# Mutating a nanobody against an NlpC/P60 domain

The target was an NlpC/P60 domain-containing protein from Sphingomonadales, possibly a single domain of it. The modelled binding site lay on several strands and their adjoining loops, a surface of mixed nonpolar and charged side chains.

Target sequence: MTGKELAARARGLVGAPFRLHGRDPHSGLDCVGVLASAIGRPDALPNGYALRMRQMPGVSGVVEALGLHPTCGAILPGDILMLRPSHCQFHLAIAIDAGSVVHAHAGLRKVVLGPLPTEWPIAAHWRLKSQSPDR

Starting nanobody (VHH): QVQLQESGGGLVQPGGSLRLSCAASGSSVRTSTVGWYRQAPGKQREPVAISYPNGNTVYAEPVKGRFTISRDNAQNKVYLQMNSLKPEDTAVYYCWLFAPYPPSSSWGQGTQVTVSS

In silico complex, binder last:
């Protein structure tokens, strides 16, 4: 699966209701649930992993277990961004292009397509491992 | 290149109304996701209203029932009707557009709305 395909699948989730710890687009998704659903692995989360998003390392472990790897540089379609709205908060978003993302928005209570918030530092950046270049 | 130009901002008393307009060029409003965002002094830019091409809309809780996003596809414009304005609505309001093919997004320059007695 390419980053462009992941971005397209993420756009298909727009309008799904938000639900903390939600993993089902019909009943609700949280930010990790949006990523897992877009990849097509809603049940592929690590056993015993807490999805409450309490710490940076825990979130990184979940993202990497879904087959993504850390990266840097320009934002490409399908990239996963960890945004930091405040010192105590983290937020995952799926890049659609350099300036827009799909994410579960608690304030809007929906999965939305919206602008990448430029005021929020990017604390981490991941990209799909390509199935093609290493084979 | 997509360009967005907002208008309709100004000074209004609490309880008043304003209609913001966003004229788009370089992309079709009909096929785009469009939205209004606002930024008050010292605060982060926040969503106000989003309209999707399929007709679905999303509103921030503080504005539900008071604000309405709409489109005029023939004139390639997006509107935000703001009723029952409160001092808390004071902000710069920005139009945002996401064109789907190829994916790209654009901001307007913003229009000031001030709600004060």
């Amino acid at each position: 699966m390419t980053g462009k395909e992941l971005a397209a699948r993420a756009r298909g989730l727009v309008g799904a209701p938000f639900r903390l710890h939600g993993r089902d687009p019909h009943s609700g998704l949280d930010c990790v649930g949006v990523l897992a659903s877009a990849i097509g692995r809603p049940d592929a989360l690590p056993n015993g992993y807490a999805l409450r998003m309490r710490q940076m390392p825990g979130v990184s472990g979940v993202v990497e277990a879904l087959g993504l790897h850390p990266t840097c540089g320009a934002i490409l379609p399908g990239d996963i961004l960890m945004l930091r709205p405040s010192h105590c908060q983290f937020h995952l978003a799926i890049a659609i292009d350099a300036g827009s993302v799909v994410h579960a928005h608690a304030g809007l209570r929906k999965v939305v397509l919206g602008p990448l918030p430029t005021e929020w530092p990017i604390a981490a950046h991941w990209r799909l491992k390509s199935q093609s270049p290493d084979r | 290149q997509v360009q967005l130009q907002e208008s309709g901002g100004g000074l209004v008393q609490p309880g008043g109304s304003l209609r913001l307009s966003c004229a788009a060029s370089g992309s079709s409003v009909r096929t785009s996701t469009v939205g209004w965002y606002r930024q008050a002094p010292g605060k982060q830019r926040e969503p106000v209203a989003i309209s999707y091409p399929n007709g679905n809309t999303v509103y921030a809780e503080p504005v539900k029932g008071r604000f309405t996003i709409s489109r005029d596809n023939a004139q390639n414009k997006v509107y935000l009707q703001m009723n029952s304005l409160k001092p808390e609505d004071t902000a710069v309001y920005y139009c945002w557009l996401f064109a789907p093919y190829p994916p790209s997004s654009s901001w307007g320059q913003g229009t000031q709305v001030t709600v004060s007695s």

Residues are numbered sequentially along each chain, without an antibody numbering scheme. All structures and outcomes here were computed, and none was measured.

The nanobody began with its CDR2 and CDR3 loops against the target stretch from L108 to P115, and CDR3 also reached the target's D97. Each step mutated the best design so far, and its mutations were discarded unless described as kept.

## CDR3 and the target surface around I96

Step 1 combined I50L, F98V and S105V. The binder's I50 had rested on target V112, its F98 had lain against target R11, I96, S100 and L113, and its S105 backbone had hydrogen-bonded to target D97. Together the mutations lowered predicted affinity sharply. No reliable pose emerged. Valine may have been too short to fill the space at 98, though any of the three could have been responsible.

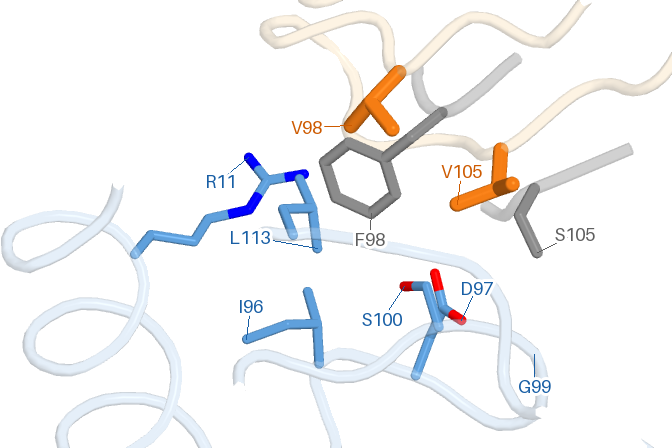
F98V and S105V near target R11, I96, D97 and L113, with old side chains gray, new ones orange and target residues blue. Dashes in these pictures mark polar contacts in a single prediction; the description keeps to bonds found in a majority of the models.

Step 2 made Y59F and P100I. The binder's Y59 had only grazed target L108, and its P100 target R11. The variant was predicted to be far less able to bind. Its placement was uncertain, and such faint contacts did not explain why. Proline restricts the backbone, so its loss may have altered CDR3's shape.

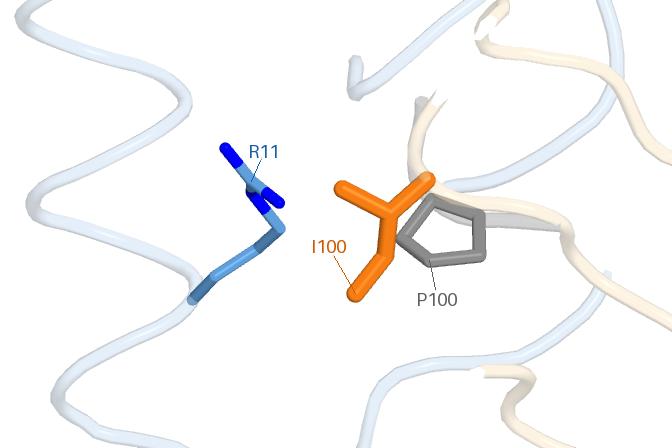
P100I beside target R11.

Step 3 tried T31G, F98L and P100G. The binder's T31 had no lasting target contact, F98 sat against the patch around target I96, and P100 brushed target R11. This was a worse predicted binder than the best design so far. The model could not place it confidently, perhaps because two glycines loosened the loops.

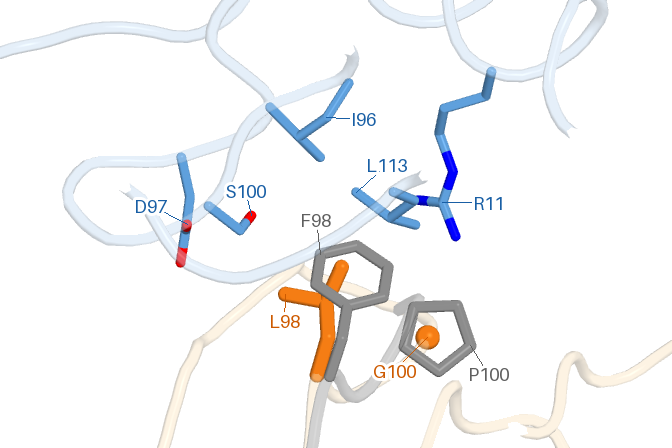
F98L and P100G with target R11, I96, D97, S100 and L113.

Step 4 brought together Y59F, W96M and S104F. The binder's W96 had covered target S100, L113, G114 and P115, its S104 backbone had bonded to target D97, and Y59 had skimmed target L108. Computed affinity fell steeply, and no dependable pose remained. A flexible methionine probably could not replace tryptophan's broad, flat ring, though that mutation was not isolated.

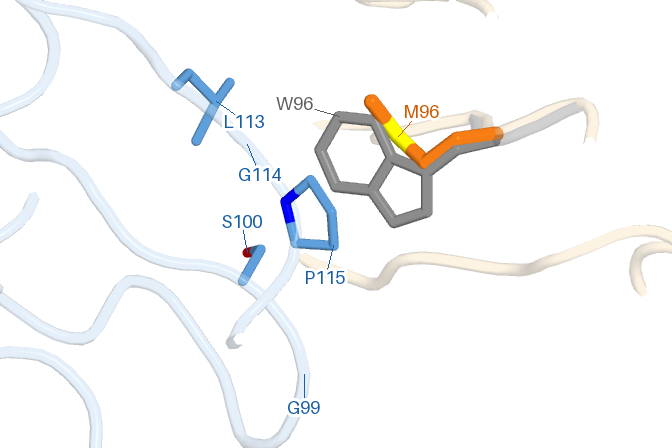
W96M laid onto the earlier pose, near target S100, L113, G114 and P115.

Step 5 introduced F98K, Y101N and S104T. The binder's F98 had occupied the patch around target I96, Y101 had grazed target R11, and S104 had bonded to target D97. The variant was predicted to bind better, and all three mutations were kept.

The new K98 still lay against target I96, S100 and L113 and added a salt bridge to D97, despite the like charge of target R11 nearby. Lysine can pack with its hydrocarbon stem while its tip pairs with an acid. The binder's E61 also gained contact with target R109. However, N101 made no steady contact, T104 only brushed D97, and S105 lost its hydrogen bond. The salt bridge may have helped, but the gain belonged to the set.

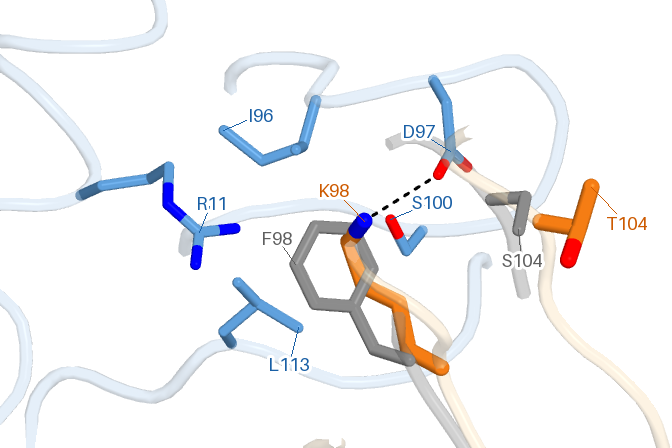
F98K and S104T with target R11, I96, D97, S100 and L113.

## CDR2, W96 and the target strand through L113

Step 6 made T33S, Y52F and W96F. The binder's T33 now barely reached target L113, Y52 leaned on target V14 and hydrogen-bonded to the L113 backbone, and W96 covered the surface around target G114. The result was a much worse predicted binder, with no trustworthy pose. Phenylalanine lacks tyrosine's hydroxyl and is smaller than tryptophan, so both hydrogen bonding and packing may have suffered.

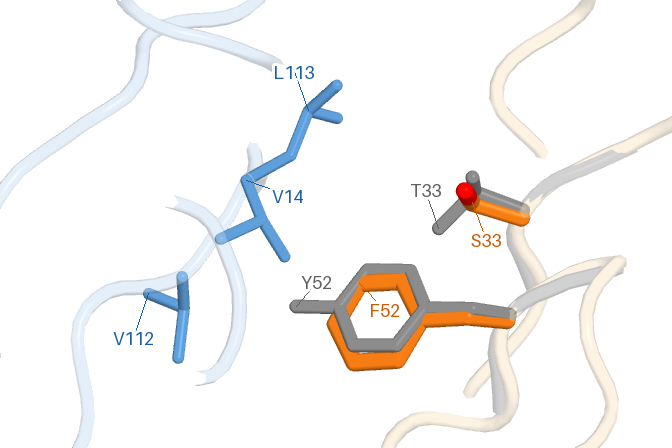
Y52F and T33S laid onto the earlier pose, near target V14, V112 and L113.

Step 7 tried Y52S, V58I and P103V. The binder's Y52 had engaged target V14 and L113, V58 had lain on target L108 and K110, and P103 on target D97. These mutations lowered predicted affinity. I58 and V103 preserved the old contacts, whereas S52 no longer held any. The likeliest cause was that serine's hydroxyl, on so short a side chain, could not reach the target.

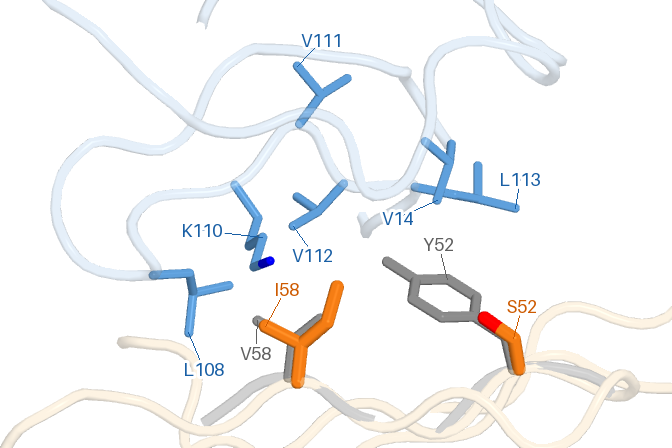
V58I and Y52S with target V14, L108, K110, V112 and L113.

Step 8 combined V58T, Y59G and W96Y. The binder's V58 and Y59 had bordered target L108, with V58 also on K110, while W96 had spanned target L113 to P115. The variant was expected to be far less able to bind, and its pose was unresolved. Tyrosine may have fitted tryptophan's place poorly, or glycine may have destabilized CDR2.

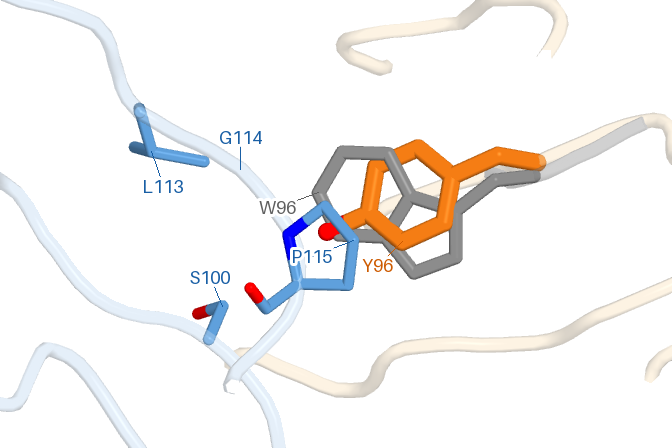
W96Y laid onto the earlier pose, near target S100, L113, G114 and P115.

Step 9 paired Y59I with W96F, changing the binder's light contact with target L108 and its broad one around target G114. It gave a far poorer predicted binder than the best design so far. No convincing pose was found. Glycine has no side chain, so target G114 presumably left a flat surface that a larger ring covered better.

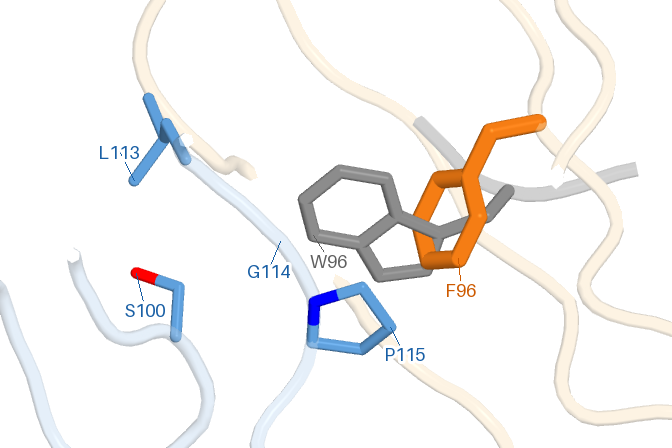
W96F with target S100, L113, G114 and P115.

Step 10 made W96F and S105Y. The binder's W96 had rested on the same patch, while S105 now only skimmed target G99. Predicted affinity dropped heavily, again without a settled pose. W96F had now fared badly with three different sets of partners, which pointed toward the lost tryptophan without proving it responsible.

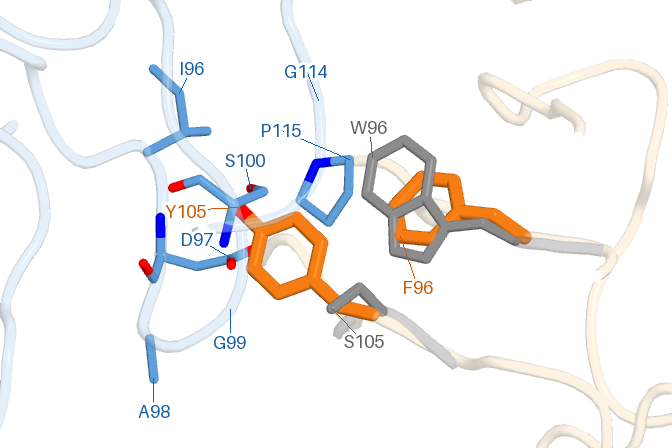
W96F and S105Y laid onto the earlier pose, near target I96 to S100, G114 and P115.

Step 11 tried I50K and Y52W. The binder's I50 had sat on target V112, and Y52 had reached target V14 and the L113 backbone. The variant was modelled as much less able to bind and could not be positioned reliably. A charge against nonpolar valine was probably costly, and tryptophan could not offer tyrosine's hydroxyl.

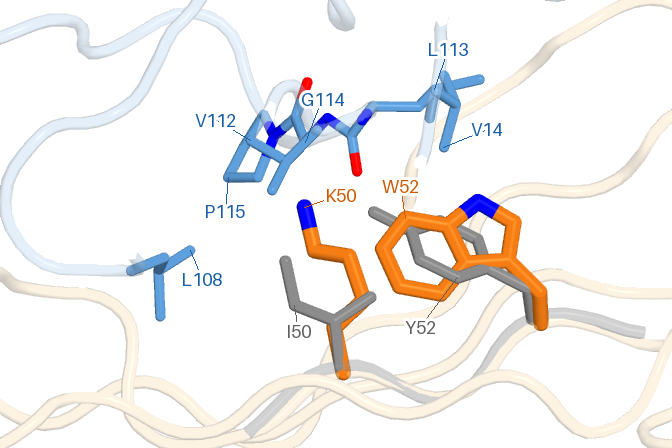
Y52W and I50K laid onto the earlier pose, near target V14, V112 and L113.

Step 12 combined V58M, W96M and K98Y. The binder's V58 had touched target L108 and K110, W96 the patch around target G114, and K98 target I96, D97, S100 and L113. This was a far weaker binder in the prediction, with no clear pose. The start had accommodated an aromatic ring at 98, so suspicion fell more on W96M.

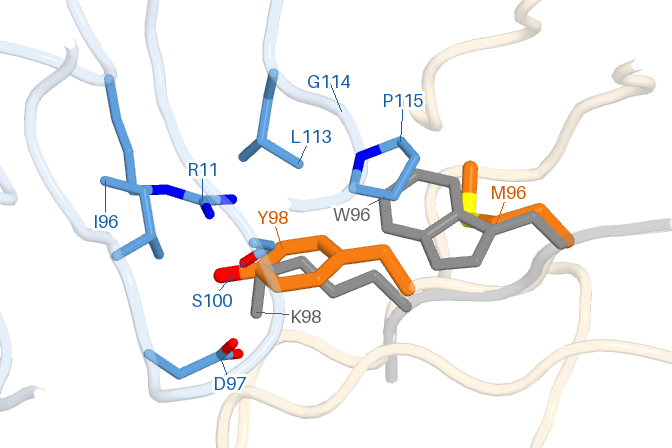
K98Y and W96M laid onto the earlier pose, near target R11, D97, L113 and P115.

Step 13 made Y52I and S105N. The binder's Y52 had contacted target V14 and L113, and S105 had barely met target G99. The pair cut predicted affinity severely and left the pose in doubt. Isoleucine offered neither a ring nor a hydrogen-bonding group, supporting the inference that position 52 needed tyrosine's combination.

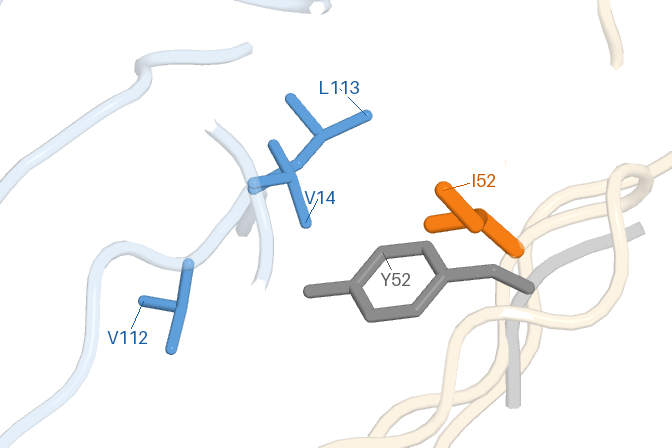
Y52I with target V14, V112 and L113.

## Around the target's D97 and K110

Step 14 introduced T33S, Y59R and P103L. The binder's T33 and Y59 had grazed target L113 and L108 respectively, and P103 had rested on target D97. The variant was predicted to be less able to bind. S33 and R59 stayed marginal, and L103 only brushed target P77, I96 and D97. The binder's W96 lost contact with target S100, and its K98 with I96 and L113, suggesting that CDR3 had shifted without its proline.

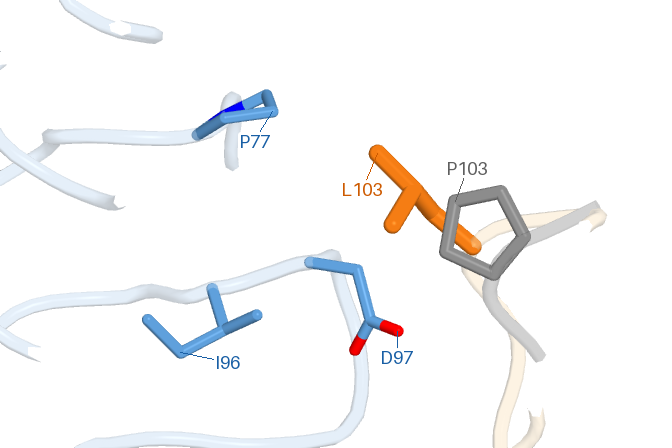
P103L with target P77, I96 and D97.

Step 15 tried T33V and K98L. The binder's T33 had skimmed target L113, and K98 had combined packing with its salt bridge to target D97. The variant was predicted to bind about as well as the best design so far, and was not kept.

V33 lightly touched target R11 and L113, while L98 lay on target S100 and L113 with no salt bridge. The binder's P103 moved from target D97 to I96, and S105 regained its backbone bond to D97. Those contacts, and removing a positive charge near R11, may have offset the loss. Lysine thus appeared replaceable here.

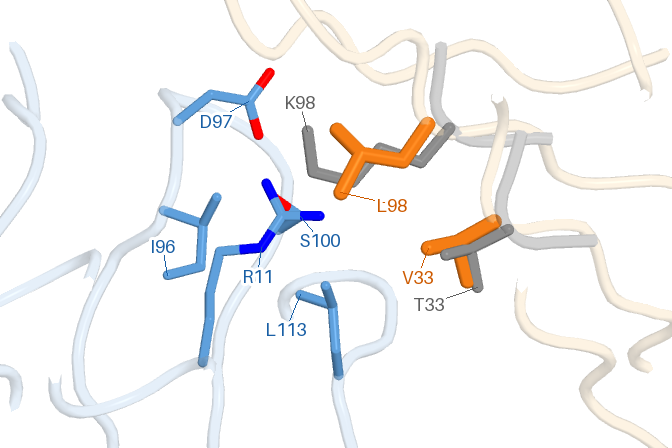
K98L and T33V with target R11, I96, D97, S100 and L113.

Step 16 combined Y52K, P103L and T104K. The binder's Y52 had held target V14 and L113, P103 had lain on target D97, and T104 had grazed it. Computed affinity fell a long way, with no credible pose. Any attraction between K104 and D97 apparently failed to make up for losing the tyrosine and proline.

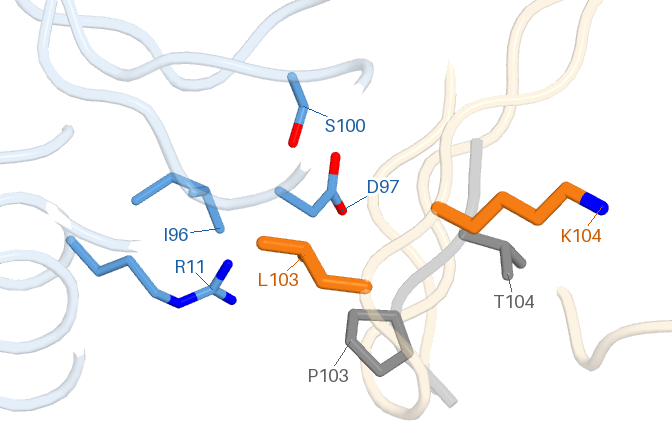
P103L and T104K laid onto the earlier pose, near target R11, I96, D97 and S100.

Step 17 made V58D and Y59F. The binder's V58 had lain against target L108 and K110, and Y59 had brushed L108. The variant was predicted to be better able to bind, and both mutations were kept.

D58 gave up L108 but stayed against K110 and formed a salt bridge with it. F59 still only grazed L108, and the binder's K98 lost contact with target L113. Charge pairing was the likeliest benefit, though D58 was never tested alone. The result also suggested that Y59F had not driven the losses in steps 2 and 4.

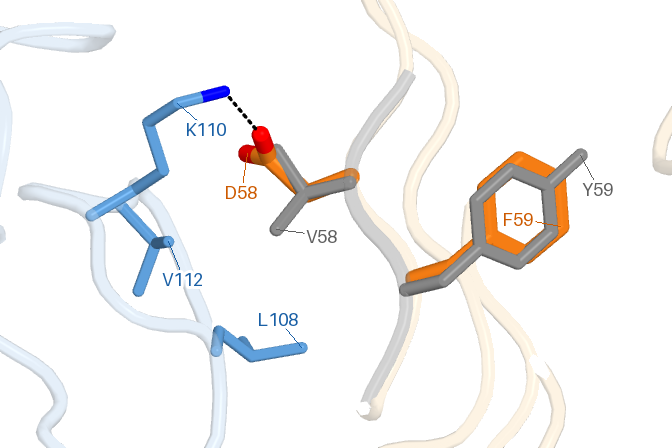
V58D and Y59F with target L108, K110 and V112.

## The interface as a whole

The best design overall came from step 17 and carried V58D, Y59F, F98K, Y101N and S104T. It was predicted to bind far better than the start, although its modelled interface was only moderately certain.

Final sequence: QVQLQESGGGLVQPGGSLRLSCAASGSSVRTSTVGWYRQAPGKQREPVAISYPNGNTDFAEPVKGRFTISRDNAQNKVYLQMNSLKPEDTAVYYCWLKAPNPPTSSWGQGTQVTVSS

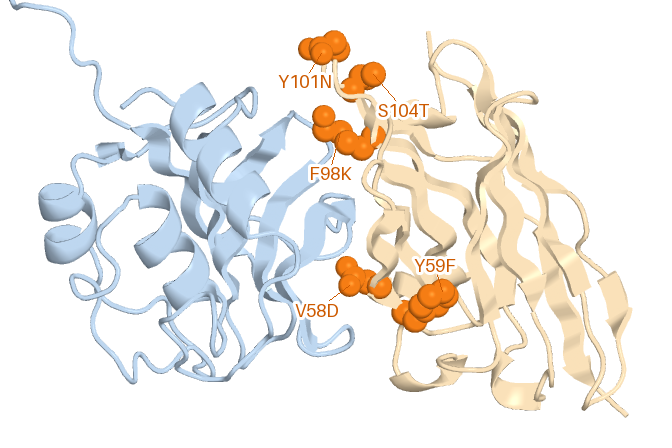
The final complex, with the target pale blue, the binder pale orange and side chains that differ from the start as orange spheres.

The predictions favored a nonpolar center on the binder: tryptophan at 96 over target G114 and P115, tyrosine at 52 against target V14 and the L113 backbone, and isoleucine at 50 on target V112. Every variant replacing one of these fared worse, always alongside other mutations. The binder's framework surrounded that center, with Y37 and W107 on target P115, P47 on target H105 and L108, and Q44 hydrogen-bonded to target W120.

At the edges, the predictions favored complementary charges: binder D58 with target K110, binder E61 with target R109, and binder K98 with target D97, which the T104 backbone also bonded. Leucine was a comparable option at 98 when paired with V33. They argued against shrinking the binder's W96, replacing Y52, putting a charge against target V112, or removing the CDR3 prolines at 100 and 103.